The target is an Asp23/Gls24 family envelope stress response protein from Mycoplasmatota, or possibly one domain of it. The binder is a 121-residue nanobody.

Target sequence: MNWINVSYNSNQTYIVQESALLNAIELVISSAKNVIKSSVPKLEIDPDHSNLNILIEIKLKNITKEHDPYSIVKDLTFDIEESVRALIDKKPKNVQVILLDIY

Starting nanobody: QVQLVESGGALVQPGGSLRLSCAASGFILGPSETRWYRQAPGKEREWVAGINFRVDTISYEDSVEGRFTISRDDARNTVYLQMNSLKPEDTAVYYCAARVKIRPAVGVDYWGQGTQVTVSS

Modelled complex:
């Protein structure tokens, strides 16, 4: 039901459905090495349909000496931002990652 | 064509220093994570150090921390490993590896062919 309006060029527009944003974000999380999705990402689209806030909950798995949990979480945040930017042609307002556990 | 090339390996006396280079072509190292590994004769390959350019984090294996320094030169698209206070047990073939992202969170690991470091009296 919800959506983002995207303007490109002076007279061109398209719409990104919330489900497309959710699918893109979930693909990033499921593709990320050492990351487990703990819940469905929460998307809060602005009333004017211009942008959104994103909340995700994750756990980390198979962490060894060569892994830095901080780096993994920050890389994931950048990857989500890049994936959303590819769809809506701008950076999301906020990507909040909650790290629940490290195995 | 994506390629990583290590250089700088040499024979050096204990206590000496070397700087290894890992030069990338066919992609830009910027958003990539680059790691150094080494493999001594008869041993398994082990992780030595890593740098994640995107988040500016650097990490080292315990036995080399304080002696080895990983750094980058964006203009030359190159990662370096400065090795100081070298010991005979640092003798190995040193490899660099980079994870090249093909889409968000999805990457392919590329490896160099290695450069030989020998520390002996």
């Amino acid at each position: 039901m919800n959506w983002i309006n995207v303007s490109y060029n002076s007279n061109q527009t398209y719409i990104v459905q919330e489900s497309a944003l959710l699918n893109a974000i979930e693909l990033v999380i499921s593709s990320a090495k050492n990351v487990i999705k703990s819940s469905v990402p929460k998307l809060e689209i602005d009333p004017d349909h211009s942008n959104l806030n994103i909340l995700i909950e994750i756990k980390l798995k198979n962490i060894t000496k060569e892994h830095d949990p901080y780096s993994i979480v920050k890389d994931l945040t950048f990857d989500i931002e890049e994936s959303v930017r590819a769809l809506i042609d701008k950076k999301p307002k906020n990507v909040q990652v909650i790290l629940l556990d490290i195995y | 064509q994506v390629q990583l090339v290590e250089s700088g390996g040499a024979l050096v006396q204990p206590g000496g220093s070397l700087r290894l280079s890992c030069a990338a072509s066919g992609f830009i190292l910027g958003p990539s994570e680059t790691r150094w590994y080494r493999q001594a004769p008869g041993k398994e390959r082990e992780w030595v150090a890593g740098i994640n350019f995107r988040v500016d984090t650097i990490s080292y294996e315990d036995s080399v921390e304080g002696r080895f320094t990983i750094s980058r030169d964006d203009a030359r698209n190159t990662v370096y490993l400065q090795m100081n206070s070298l010991k005979p047990e640092d003798t190995a073939v040193y490899y660099c590896a980079a994870r090249v992202k093909i889409r968000p969170a999805v990457g392919v690991d590329y490896w160099g062919q290695g450069t030989q470091v020998t520390v002996s009296s």

Residues are numbered sequentially along each chain, not by an antibody scheme. All structures here are computed, and whether a substitution strengthens, weakens or preserves binding is likewise calculated rather than measured.

The site on the target comprises a loop from K65 to D68, a helical face from Y70 to S83, and a neighboring patch of V28, S31 and A32. The helical face is acidic, with D75, D79 and E82 around the aromatic F78. Each trial alters the best design so far, called the template, and is compared with it.

## Trial 1: R54→L

The binder's R54, in CDR2, forms salt bridges with target D75, D79 and E82, hydrogen-bonds to the D75 backbone and lies against F78. Under R54→L, predicted binding is far worse. The variant cannot be placed reliably on the target. Leucine offers a nonpolar surface but no charge, so the likely cost is the uncompensated loss of the salt bridges.

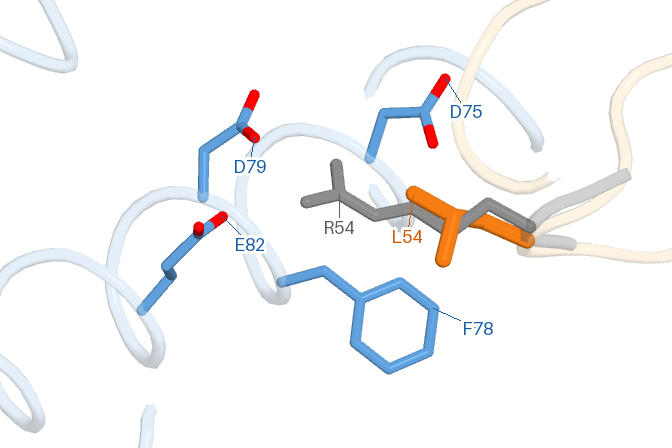
R54→L laid onto the earlier pose, with the old side chain gray, the new one orange, and target D75, F78, D79 and E82 blue. In every panel, a dashed line is a polar contact in that particular model; only those that persist from model to model count as bonds in the text.

## Trial 2: T57→R

T57, in the binder's CDR2, rests on target Y70 and hydrogen-bonds to S71. Once T57→R is introduced, the nanobody is predicted to become a much weaker binder. No dependable pose emerges to explain this. In this template, arginine may give up threonine's contacts without securing replacements.

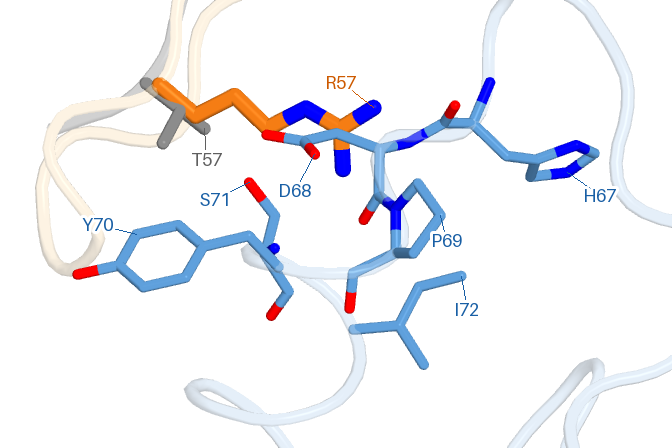
T57→R laid onto the earlier pose, near target D68, Y70 and S71.

## Trial 3: R54→F

An aromatic ring replaces the binder arginine that reaches target F78 and the acids around it. Predicted affinity for the R54→F variant goes down sharply. Its placement is uncertain, but the result suggests that a ring alone does not repay the lost charge pairing here.

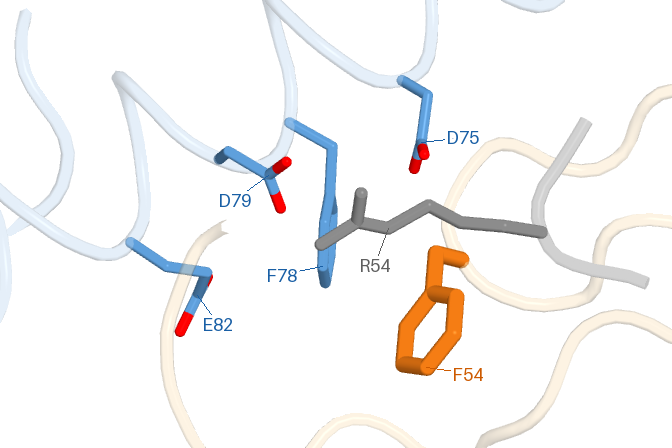
R54→F with target D75, F78, D79 and E82.

## Trial 4: N52→K

The binder's N52, also in CDR2, hydrogen-bonds to target D75. For the N52→K variant, we would expect weaker binding than the template's. No trustworthy complex is obtained. Although lysine complements aspartate in charge, it may be too long for a position where a short amide already reaches its partner.

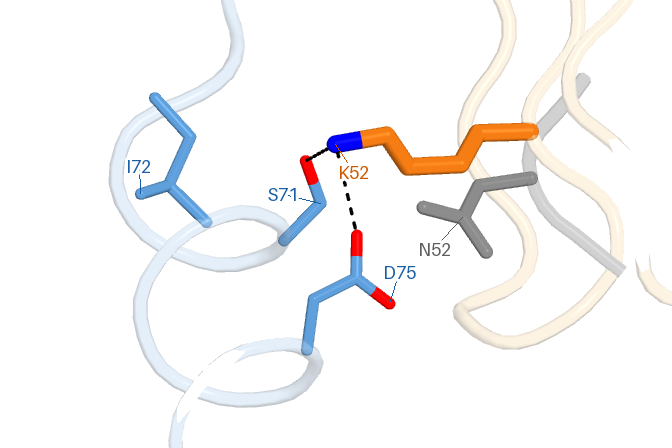
N52→K with target S71, I72 and D75.

## Trial 5: A105→E

In the binder's CDR3, A105 nestles against target V28, S31, A32 and D79, and its backbone hydrogen-bonds to D79. The prediction for A105→E points to a large loss of affinity. The binding geometry is unresolved, but glutamate plausibly crowds this patch while bringing a negative charge close to target D79.

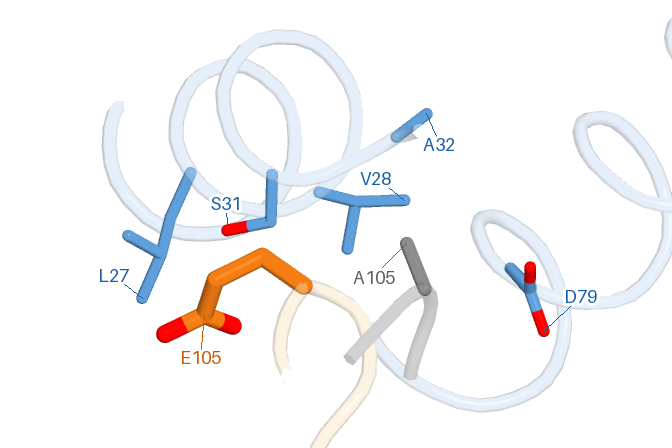
A105→E laid onto the earlier pose, among target V28, S31, A32 and D79.

## Trial 6: L29→R

The binder's L29, in CDR1, makes no consistent contact with the target. Under L29→R, modelled binding is better, and the variant becomes the template.

The new arginine only grazes target E82, while elsewhere binder E65 gains a salt bridge to target K65. So slight a direct contact hardly explains the gain, which may partly reflect longer-range attraction to the acidic helix.

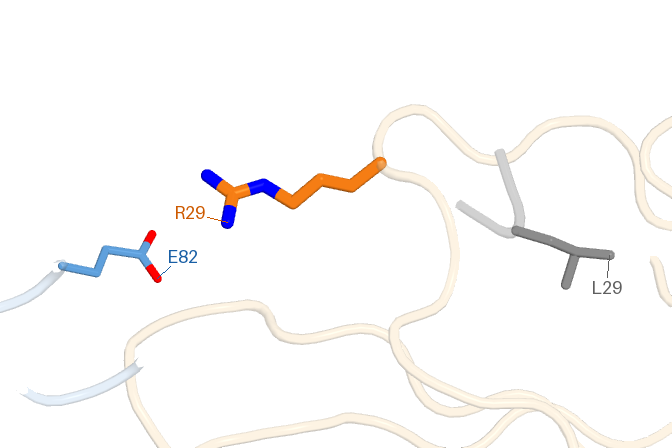
L29→R near target E82, with the old binder laid onto the new pose.

## Trial 7: R35→N/T57→R

The binder's R35, in CDR1, engages target E66 through packing, a salt bridge and a hydrogen bond to its backbone, and also hydrogen-bonds to H67. Binder T57 still touches target Y70 and S71. Once R35→N/T57→R is introduced, the nanobody is predicted to bind more tightly, and both substitutions enter the template.

N35 scarcely reaches target E66, but R57 lies against target D68 and Y70 and forms a salt bridge with D68. Binder E33 also comes near the like-charged target D75. Since T57→R alone scored poorly in the starting design, its effect seems to depend on R35→N, L29→R or both. Neither new substitution can be credited separately.

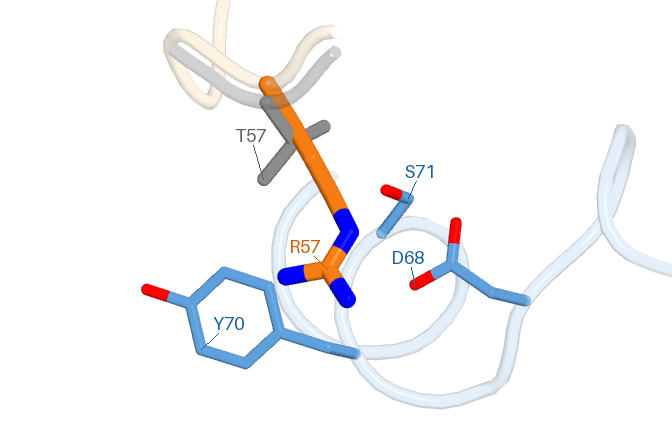
T57→R with target D68, Y70 and S71.

## Trial 8: V55→E

V55, in the binder's CDR2, sits against target S71, K74 and F78. Predicted affinity for the V55→E variant falls steeply, and no reliable pose is found. Glutamate could in principle pair with target K74, but it probably spoils a nonpolar contact and is repelled by nearby D75.

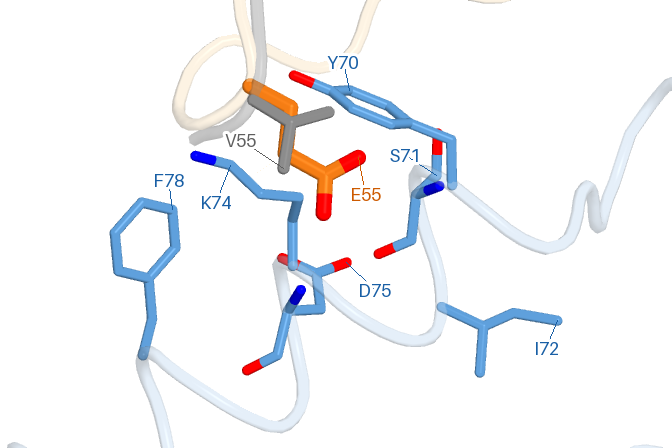
V55→E laid onto the earlier pose, beside target S71, K74, D75 and F78.

## Trial 9: R57→S/A105→G

Binder R57 contacts target D68 and Y70, while A105 fits against target V28, S31, A32 and D79. For the R57→S/A105→G variant, we would expect binding to be weaker than the template's.

S57 hydrogen-bonds to target S71 but lacks the salt bridge. G105 keeps the backbone hydrogen bond to target D79 but loses alanine's packing. Either loss could be responsible, and the separation of binder R99 from the like-charged target K33 evidently does not compensate.

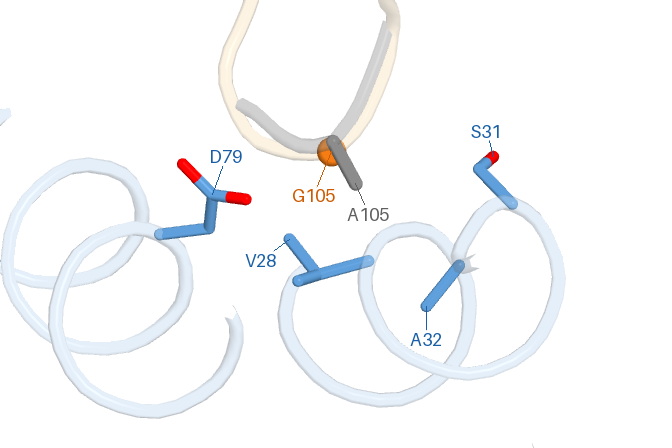
A105→G with target V28, S31, A32 and D79.

## Trial 10: P104→K/A105→N

The binder's P104 lies against target D79, E82 and S83, and its CDR3 neighbor A105 covers the patch around target V28. The calculation flags P104→K/A105→N for a large loss of affinity. It yields no convincing pose. Removing proline may loosen the loop, and larger side chains may fit poorly, but these effects cannot be separated.

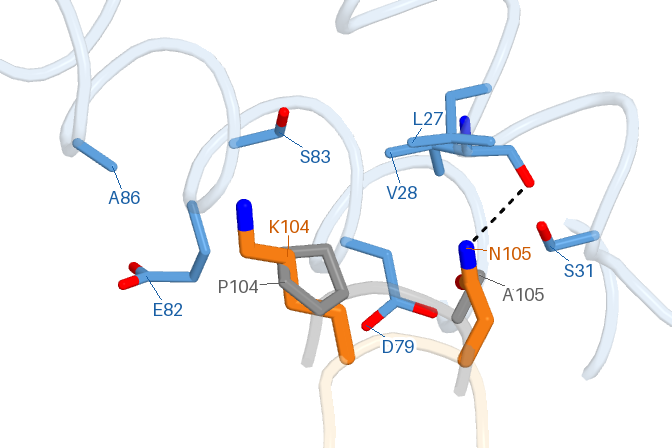
P104→K/A105→N with target V28, S31, D79, E82 and S83.

## Trial 11: R54→K

In the current template, binder R54 forms salt bridges with target D75 and D79 and leans on F78. Under R54→K, predicted binding is far worse, with no well-defined complex. Positive charge alone thus appears insufficient. Arginine's broad, flat guanidinium group can span carboxylates and lie against a ring in ways that lysine's amine probably cannot.

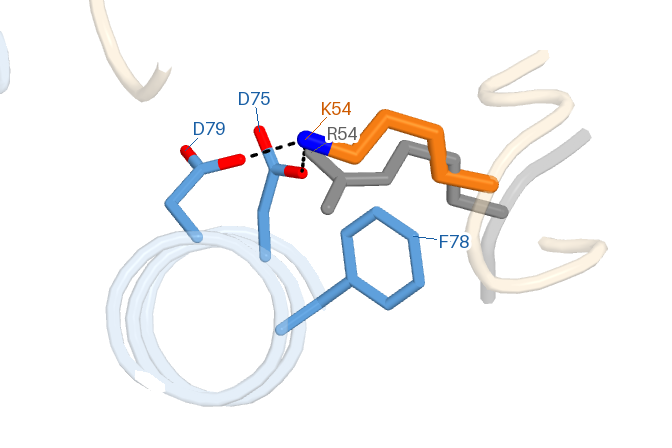
R54→K with target D75, F78 and D79.

## Trial 12: R54→F/R57→Y

Aromatic residues replace two binder arginines, R54, paired with target D75 and D79, and R57, paired with target D68. Once R54→F/R57→Y is introduced, the nanobody is predicted to bind about as tightly as before. The template is kept.

F54 rests on target F78, while Y57 hydrogen-bonds to target D68 and lies against Y70 and S71. Binder V55 loses contact with target S71, and binder E65 loses its salt bridge to target K65. Tyrosine's contacts may offset the loss of R54, although the template has also changed since R54→F was tried alone.

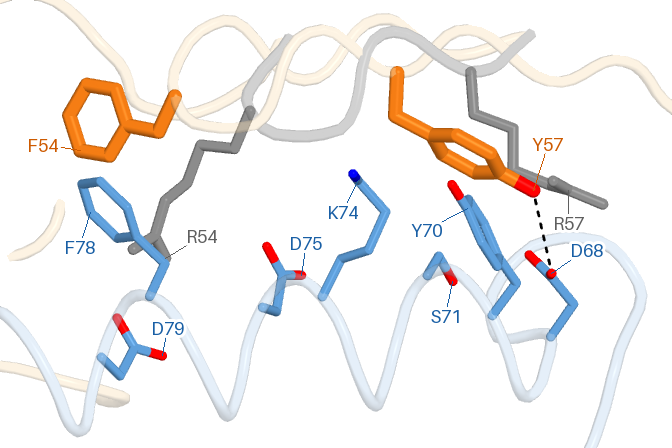
R54→F/R57→Y with target D68, Y70, S71, D75, F78 and D79.

## Trial 13: S59→W

The binder's S59, in CDR2, only brushes target K65. Predicted affinity for the S59→W variant goes up, and it becomes the template.

W59 spreads across target E66, H67 and D68 and hydrogen-bonds to the E66 backbone. The large indole probably helps by covering loop surface that serine cannot reach. Elsewhere, binder N52 gains packing against target S71, binder Y37 and R57 lose packing against target E66 and D68 respectively, and the salt bridge from binder E65 to target K65 disappears.

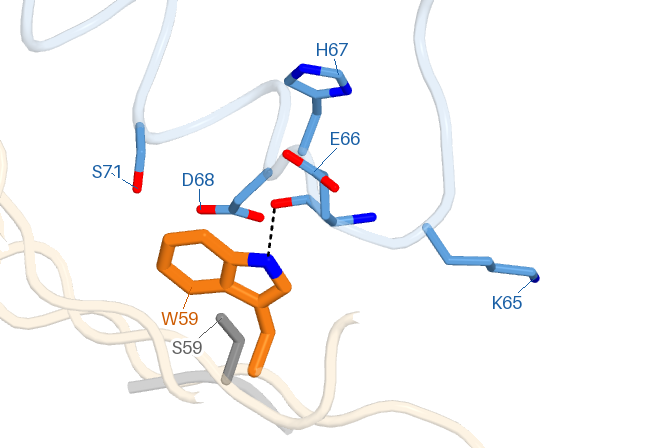
S59→W with target K65, E66, H67 and D68.

## Trial 14: W59→K

Lysine replaces the binder tryptophan that covers target E66, H67 and D68. For the W59→K variant, we would expect weaker binding than the template's.

K59 hydrogen-bonds to the backbone of target K65 and H67 and touches H67 and D68, but no longer covers E66. Binder N52 also loses its packing against target S71. Despite its acidic residues, this loop seems to reward broad coverage more than a positive charge at this position.

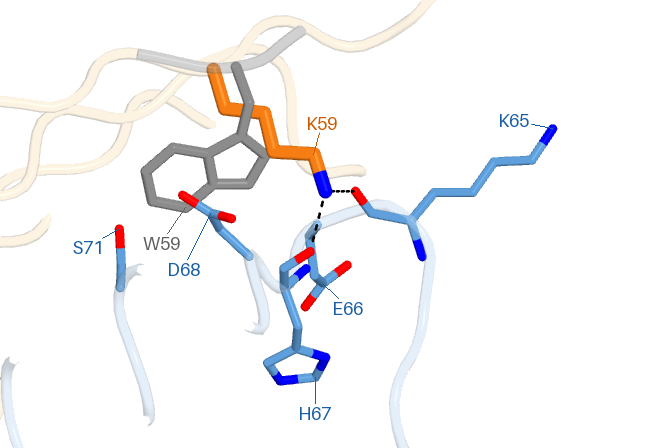
W59→K with target K65, E66, H67 and D68.

## Trial 15: P104→G

The ring of binder P104 contacts target D79, E82 and S83. The prediction for P104→G signals a loss of affinity. G104 makes only glancing contact with target V28 and D79, and binder A105 loses its backbone hydrogen bond to D79. Proline therefore probably both supplies packing surface and holds the neighboring backbone in position.

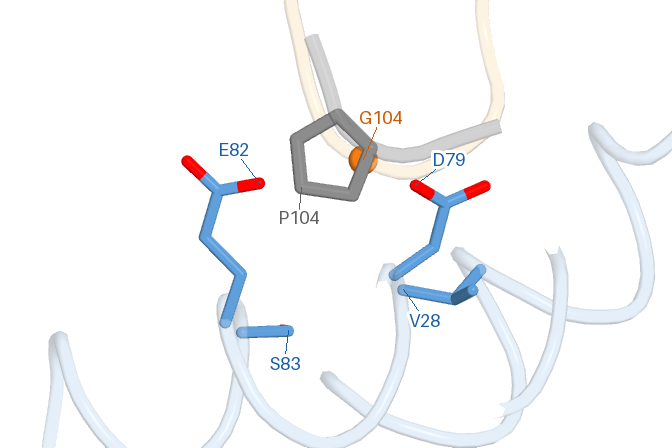
P104→G with target V28, D79, E82 and S83.

## Trial 16: W59→K/A105→N

Binder W59 covers the target loop, while A105 touches target V28, S31 and A32 and bonds through its backbone to D79. Under W59→K/A105→N, computed binding is worse.

K59 hydrogen-bonds to the backbone of target K65 and H67 and touches D68. N105 lies against target L27 and V28, and its backbone bonds to S31 instead of D79. Asparagine can thus be accommodated, but because W59→K is unfavorable alone, its own effect remains unclear.

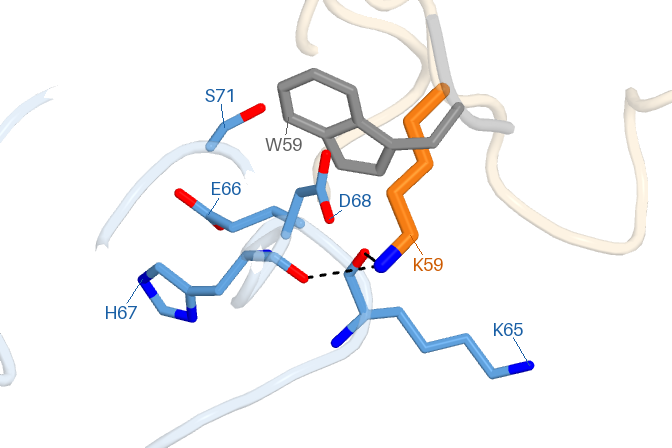
W59→K in the double variant, with target K65, E66, H67 and D68.

## Trial 17: R54→F/P104→S

Both binder positions face the acidic helix, R54 at target D75, F78 and D79, and P104 at target D79, E82 and S83. Once R54→F/P104→S is introduced, the nanobody is predicted to become a far weaker binder.

F54 merely skims target D75, S104 hydrogen-bonds to the backbone of target D79, and binder V55 loses contact with target F78. The likely cause is that both CDR2 and CDR3 loosen their hold on the helix, though each substitution's share is unknown.

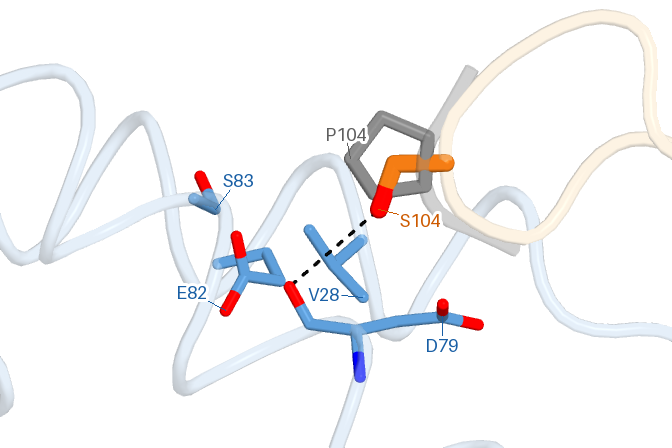
P104→S with target V28, D79, E82 and S83.

## The resulting design

The best design carries L29→R/R35→N/T57→R/S59→W. Its predicted binding is far better than the starting nanobody's, and its interface is modelled with moderate confidence.

Final nanobody: QVQLVESGGALVQPGGSLRLSCAASGFIRGPSETNWYRQAPGKEREWVAGINFRVDRIWYEDSVEGRFTISRDDARNTVYLQMNSLKPEDTAVYYCAARVKIRPAVGVDYWGQGTQVTVSS

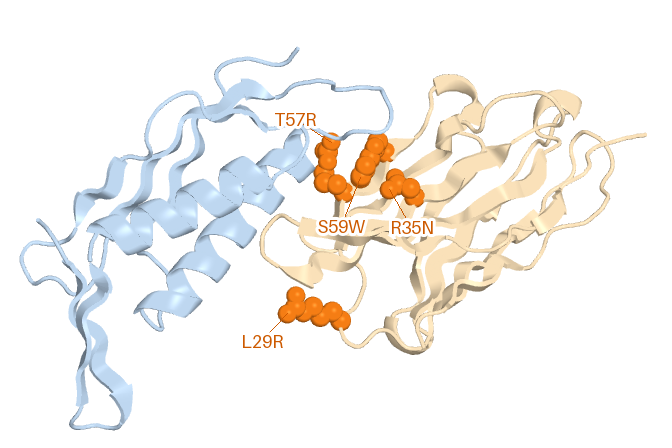
The whole final complex, with the target pale blue, the binder pale orange and the side chains that differ from the start shown as orange spheres.

The predictions favor an interface carried by CDR2 and CDR3. Against the target's acidic helix, they prefer arginine at binder position 54, a short hydrogen-bonding side chain at 52 and a compact nonpolar one at 55. In CDR3, they favor a rigid proline at 104 and a small alanine at 105. Arginine at 29 helps from the periphery.

At the target loop, they favor tryptophan at binder position 59, and arginine at 57 when accompanied by N35 and R29. The binder's framework residues Y37 and W47 also contact this loop, and its K101 pairs with target D79, but these positions are untested.

The predictions argue against glutamate at binder positions 55 and 105, glycine at 104, and lysine at 52, 54 or 59, even though acidic partners lie nearby. Replacing R54 is tolerated only in R54→F/R57→Y, and without gain. This target appears to want positive charge where the side chain's shape also fits, supported by close packing on both helix and loop.